Minibinder variants against RNA polymerase subunit sigma-70

Target, RNA polymerase subunit sigma-70 from Eubacteriales (possibly a single domain): MSNRQLLEKFITENLDNAYRFAYSYTKNSQAAEDVVSESVIKALSAIDTLKNKEFLKTWFYRIIINTAISRIRSEQKIIYIDSKDTDIYEKTFDDYSHITLNEFIEKLDEKYKIVIILRYFEDMTLEEISKVTGENLSTVKSRLYRGLKILKTEMEED

Starting binder: MSIEKLLKIAKNAKDPYGRALVVAAIVAFLAEDYFDDDDDEFDEKVFDKLWKEAKKLVEEAQQ

Predicted structure:
Amino acid sequence: MSNRQLLEKFITENLDNAYRFAYSYTKNSQAAEDVVSESVIKALSAIDTLKNKEFLKTWFYRIIINTAISRIRSEQKIIYIDSKDTDIYEKTFDDYSHITLNEFIEKLDEKYKIVIILRYFEDMTLEEISKVTGENLSTVKSRLYRGLKILKTEMEED
Amino acid sequence: MSIEKLLKIAKNAKDPYGRALVVAAIVAFLAEDYFDDDDDEFDEKVFDKLWKEAKKLVEEAQQ
Repeated sequence: MSNRQLLEKFITENLDNAYRFAYSYTKNSQAAEDVVSESVIKALSAIDTLKNKEFLKTWFYRIIINTAISRIRSEQKIIYIDSKDTDIYEKTFDDYSHITLNEFIEKLDEKYKIVIILRYFEDMTLEEISKVTGENLSTVKSRLYRGLKILKTEMEED
Repeated sequence: MSIEKLLKIAKNAKDPYGRALVVAAIVAFLAEDYFDDDDDEFDEKVFDKLWKEAKKLVEEAQQ
């Protein structure tokens, strides 16, 4: 199976996870879809740069992170000019349970949130998270520890 | 918020992301004694054990 065929299979099997990961950054379903679509295009265009198939997952998630960060900066410009959130106040109540917990996660500094999501949602090892984020292993460990401690404190104060 | 309340949330979790967040939150509560430890080192084996325990608790709550 070629690297391109492996990537296409990986994307197909992980599209929902990629979407939810992008959503944790964009906090907007349309933006998350755009990040995933752009990331897929970038990945297919860059697959020949992947030297080791074993790193496909971490390599792809690095593309998602970079794409999402770039998108957030563009949306900050939009927020200054257009207040989209004021036009939509009606929410669905079909999945209430994770909305409350998501609020606690959203209070975390991005560097903590990303490590927690990669560890517990994507089941990445700390070494894989190191590769995805570009941070050394000791930094990843410290951020996981600190992030969990902050999360506990926030939930207790609720 | 408590582990008991988190497990109630897990019973109603409708997607893998919500379940993963509940697991991380439970790990945060299970790790309480290690947050106040004077040992400066993150113990990966302890946190992996707590993670497995949290997953088991969520899985049992959802049955």

All structures and changes in binding described here are predicted, not measured.

1. Variant tyrosine 17 to tryptophan, glycine 18 to aspartate, aspartate 36 to glutamate and tryptophan 51 to tyrosine, scored against the target: a predicted gain in affinity. In the binder's second helix, Trp17 gives up a hydrogen bond to target Asn102 but spreads across Arg20 as well as Phe121, while Asp18 finds no steady partner. Loop residue Glu36 gains backbone hydrogen bonds with target Tyr145 and Lys149. In the third helix, Tyr51 stays against target Tyr120, adds Arg119 and hydrogen-bonds to Asp123. No single mutation can be credited, and all four carry forward as the incumbent.

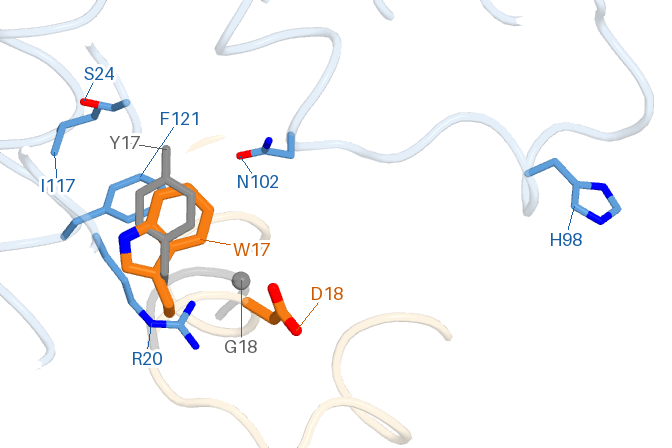
Tyrosine 17 to tryptophan and glycine 18 to aspartate near target Arg20, Asn102 and Phe121, with old side chains gray, new ones orange and target residues blue. In every panel, a dashed line is a polar contact in that particular model; the text counts only contacts that most of the models share.

2. With glutamate 32 changed to glycine, predicted affinity stays put. Binder Glu32, in the second helix, forms a salt bridge with target Lys152 but also lies near the like-charged Glu156. Glycine removes both attraction and repulsion, which may roughly cancel. The incumbent stays.

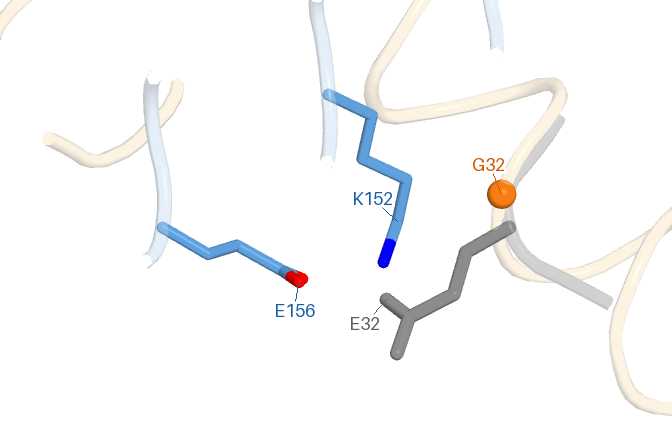
Glutamate 32 to glycine, with target Lys152 and Glu156.

3. Variant leucine 6 to phenylalanine, alanine 28 to leucine, tyrosine 34 to glycine and phenylalanine 42 to tyrosine -> a large predicted affinity loss. The binder cannot be placed reliably, so the new contacts are unknown. In the incumbent, Leu6 rests on target Leu101, Tyr34 grazes Tyr145, and Phe42 covers Leu126, Lys141, Leu144 and Tyr145. Binder Ala28 nestles against target Leu148, Leu151 and Lys152, where leucine may not fit, though any of the mutations could contribute. None is kept.

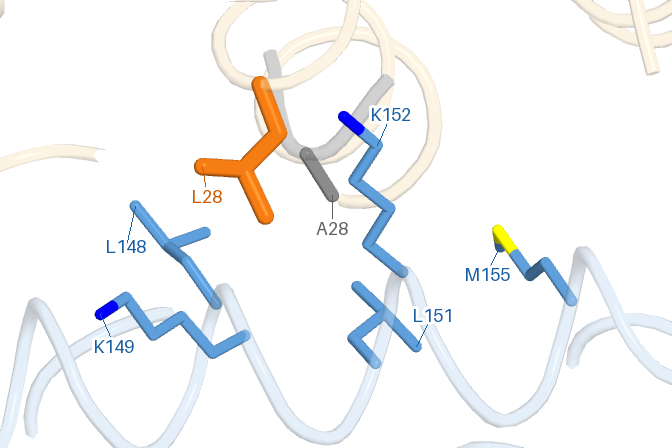
Alanine 28 to leucine, with target Leu148, Leu151, Lys152 and Met155.

4. The binder carrying lysine 5 to isoleucine, valine 27 to alanine, phenylalanine 35 to lysine and tyrosine 51 to valine is predicted to bind far more weakly than the incumbent. Lys35 loses the phenylalanine's hold on target Tyr145, Leu148, Lys149 and Lys152, and brings positive charge to a stretch already rich in lysine. Ala27 no longer reaches target Tyr120 or Leu148, Val51 retains only Tyr120, and Ile5 has no lasting contact. The binder shifts position, plausibly because so much nonpolar packing disappears together. The variant is dropped.

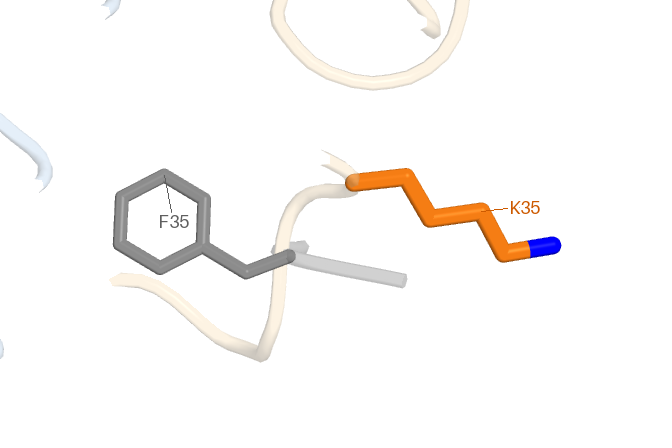
Phenylalanine 35 to lysine, with the old binder overlaid on the new pose and no target residue near enough to draw.

5. Variant aspartate 40 to glycine, scored against the target: no real change in predicted affinity. This binder loop position only brushes target Tyr145 with either residue, so its side chain seems to contribute little. Asp40 is retained.

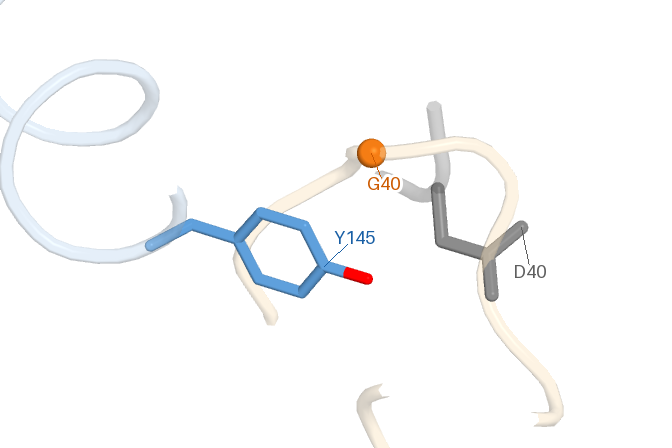
Aspartate 40 to glycine, with target Tyr145.

6. With aspartate 15 changed to phenylalanine, alanine 28 to phenylalanine, phenylalanine 29 to valine and tyrosine 51 to valine, affinity will probably fall sharply. No dependable binding position emerges. The mutations remove the side chains that pair with target Arg20 (binder Asp15), cover Lys152 and Met155 (binder Phe29) and hydrogen-bond to Asp123 (binder Tyr51). As in variant 3, a bulkier residue 28 accompanies the loss of a clear pose, which suggests crowding without proving it. The incumbent stands.

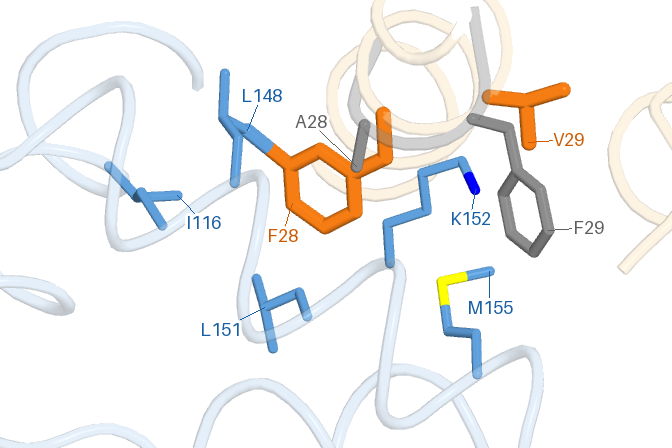
Alanine 28 to phenylalanine and phenylalanine 29 to valine, with target Leu148, Leu151, Lys152 and Met155.

7. Variant lysine 5 to glutamine -> predicted affinity parity. Lys5, in the binder's first helix, scarcely reaches target Ser97, and glutamine has no regular partner. The position appears peripheral, and the small contact changes elsewhere have no evident net effect. Lys5 stays.

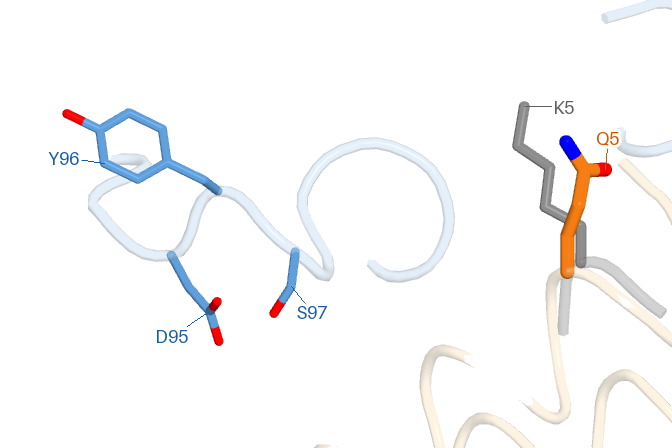
Lysine 5 to glutamine, with target Asp95, Tyr96 and Ser97.

8. The binder carrying leucine 21 to alanine is predicted to outperform the incumbent in binding the target. Leu21, in the second helix, presses on target Leu101, Asn102, Ile105 and Phe121, and alanine keeps only Leu101 and Phe121. Its neighbours gain, however: binder Asp18 now hydrogen-bonds to target Asn102, and binder Trp17 reaches target Ile117. The smaller side chain probably lets this end of the helix settle more closely. The variant becomes the incumbent.

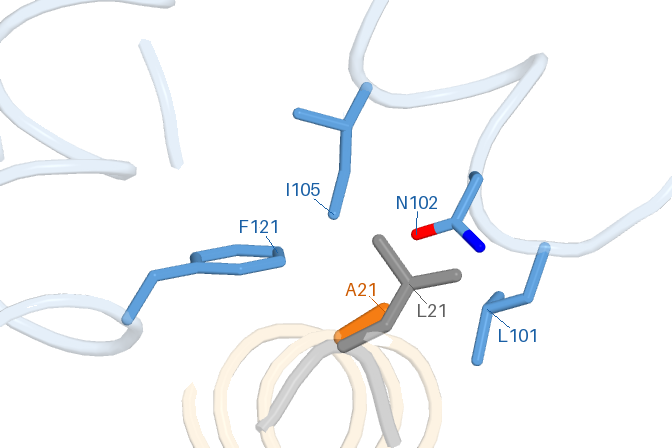
Leucine 21 to alanine, with target Leu101, Asn102, Ile105 and Phe121.

9. Variant phenylalanine 42 to glutamine, scored against the target: predicted affinity about unchanged. In the current incumbent, this binder loop residue touches only target Tyr145, and glutamine lets go of it. Binder Phe35 and Phe47 also cover that tyrosine, which may make Phe42 dispensable. The mutation is not kept.

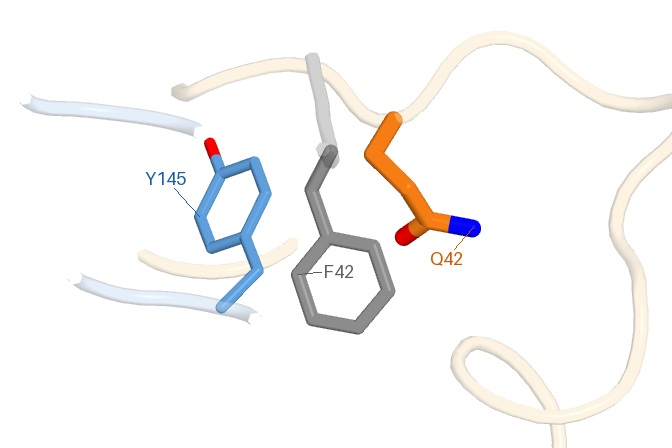
Phenylalanine 42 to glutamine, with target Tyr145.

10. With aspartate 18 changed to threonine, alanine 24 to leucine, alanine 25 to tryptophan and phenylalanine 42 to tyrosine, affinity will probably decrease. The new side chains touch more of the target: Leu24 adds Ile105, Ile116, Phe121 and Leu151, Trp25 adds Phe104 and Leu151, and Tyr42 adds Leu126, Lys141 and Leu144. But Thr18 trades the hydrogen bond to target Asn102 for contact with His98, and binder Trp17, Val22 and Ala28 lose target Ile117, Leu101 and Leu148 respectively. Bulk in the middle of the helix may prop it away from its other partners. The variant is discarded.

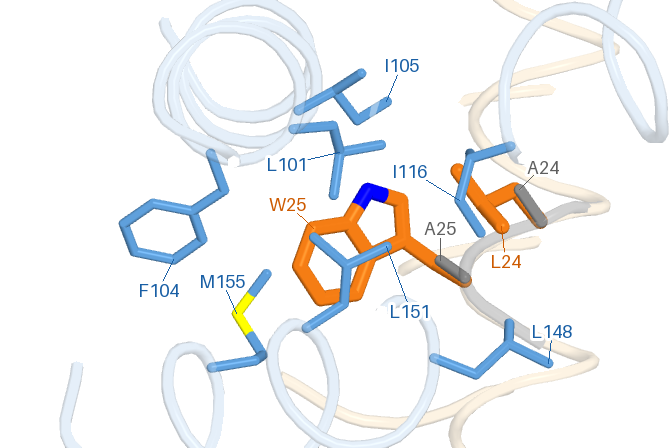
Alanine 24 to leucine and alanine 25 to tryptophan, with target Leu101, Phe104, Ile105, Ile116, Leu151 and Met155.

11. Variant tryptophan 17 to phenylalanine, alanine 21 to glycine, phenylalanine 29 to tyrosine and phenylalanine 35 to leucine -> predicted affinity loss. Phe17 falls short of target Asn17 and Ile117, Gly21 only skims Leu101 and Phe121, and both Tyr29 and Leu35 lose Lys152. Packing thins at every mutated site, and glycine may also destabilize the helix, so the cause cannot be narrowed to one. The incumbent stays.

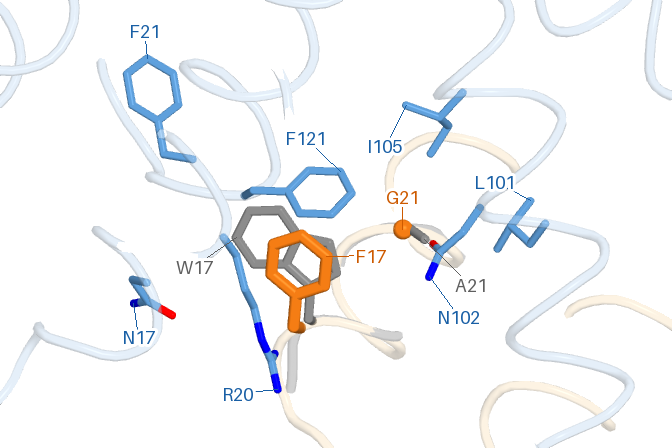
Tryptophan 17 to phenylalanine and alanine 21 to glycine, with target Asn17, Arg20, Leu101 and Phe121.

12. The binder carrying aspartate 15 to glutamine, alanine 20 to leucine, glutamate 44 to methionine and phenylalanine 47 to valine is expected to bind more weakly than the incumbent. Neutral Gln15 forfeits the salt bridge with target Arg20, and Val47, in the third helix, is too short to cover Tyr145 and Leu148 as phenylalanine does. Leu20 meets only target Phe121, just as alanine does. Met44 extends from target Leu126 to Lys141 and Leu144, apparently without making up the losses. None carries forward.

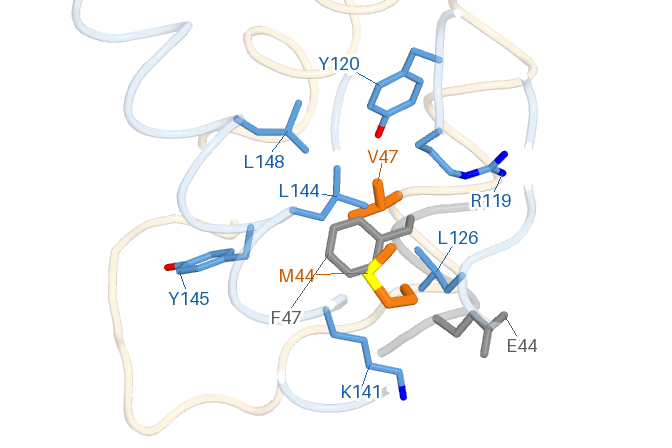
Glutamate 44 to methionine and phenylalanine 47 to valine, with target Leu126, Lys141, Leu144, Tyr145 and Leu148.

13. Variant aspartate 38 to proline, scored against the target: no appreciable change in computed affinity. Neither residue holds a contact with the target, and the binder loop seems to accommodate proline's restricted backbone. Asp38 remains.

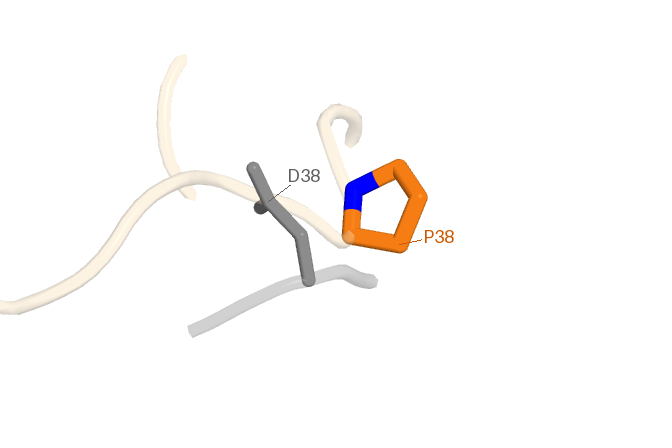
Aspartate 38 to proline, with no target residue near enough to draw.

14. With glutamate 32 changed to glycine, now alongside Ala21, affinity will probably stay put. The salt bridge with target Lys152 and the repulsion from Glu156 again vanish together, supporting the reading of variant 2. Binder Glu32 is retained.

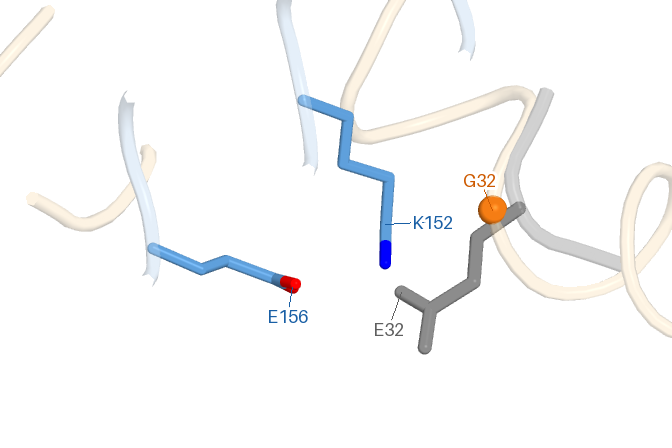
Glutamate 32 to glycine in the Ala21 binder, with target Lys152 and Glu156.

15. Variant alanine 20 to tyrosine, alanine 21 to isoleucine, glutamate 41 to tyrosine and tyrosine 51 to isoleucine -> a large predicted affinity loss. Ile21 reaches target Asn102 and Ile105 much as leucine does, and binder Asp18 loses its hydrogen bond to Asn102, consistent with crowding. Binder Val22 and Ala25 also come off target Leu101. Tyr20 finds nothing beyond target Phe121, and Tyr41 has no steady contact. Ile51 keeps target Tyr120 but loses Arg119 and the hydrogen bond to Asp123, and a new salt bridge from binder Lys55 to Asp123 does not appear to compensate. The variant is dropped.

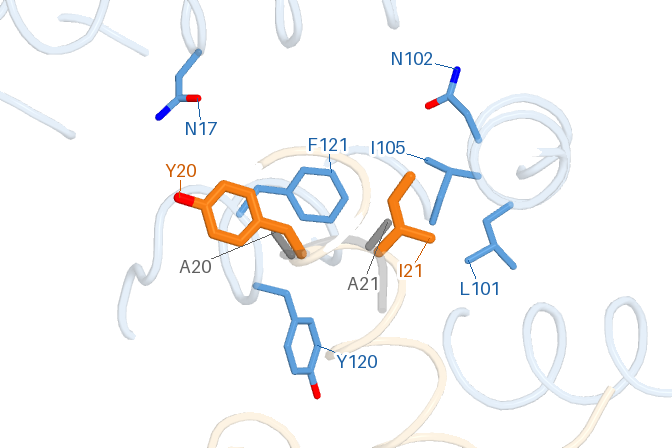
Alanine 21 to isoleucine and alanine 20 to tyrosine, with target Leu101, Asn102, Ile105 and Phe121.

16. The binder carrying aspartate 37 to glycine is predicted to roughly match the incumbent in binding the target. This loop position has no lasting target contact before or after, which probably explains its tolerance, although some packing shifts elsewhere. The incumbent stays.

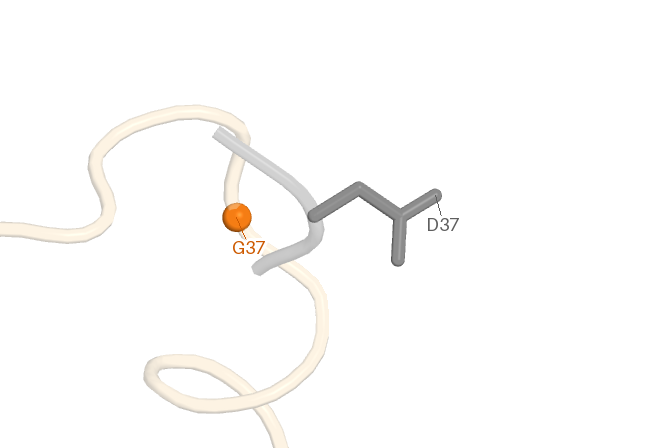
Aspartate 37 to glycine, with the old binder overlaid on the new pose and no target residue near enough to draw.

The best design overall is variant 8, which carries Trp17, Asp18, Ala21, Glu36 and Tyr51. Its interface is modelled with confidence, and it is predicted to bind better than the starting design.

Final binder: MSIEKLLKIAKNAKDPWDRAAVVAAIVAFLAEDYFEDDDDEFDEKVFDKLYKEAKKLVEEAQQ

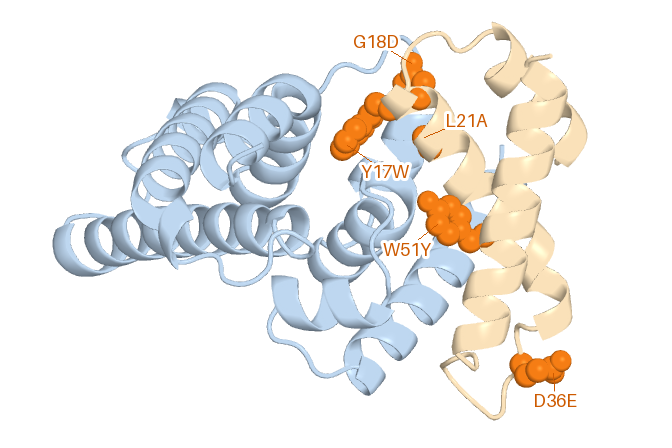
The whole final complex, with the target pale blue, the binder pale orange and the side chains that differ from the start as orange spheres.

The predictions favor a binder whose second helix presents small side chains to the target's nonpolar surface around Leu101, Tyr120, Phe121, Leu148 and Met155. Alanine at binder position 21 has the most direct support. Alanines also appear to suit 20, 24, 25 and 28, with valine at 27, though that evidence comes from combined mutations.

On similarly indirect evidence, the predictions favor aromatics around this centre: binder Trp17 on target Arg20, Ile117 and Phe121, binder Phe29 on Lys152 and Met155, binder Phe35 and Phe47 on Tyr145 and Leu148, and binder Tyr51 on Tyr120 with a hydrogen bond to Asp123. Binder aspartates 15, 18 and 48 (the last never varied) supply partners for target Arg20, Asn102 and Arg119. Binder positions 5, 32, 37, 38, 40 and 42 tolerate the single substitutions tried. The changes to avoid, by these predictions, are enlarging the central alanines even when that adds contacts, reducing position 21 to glycine, and replacing the aromatics at 17, 35, 47 and 51 with smaller or charged side chains.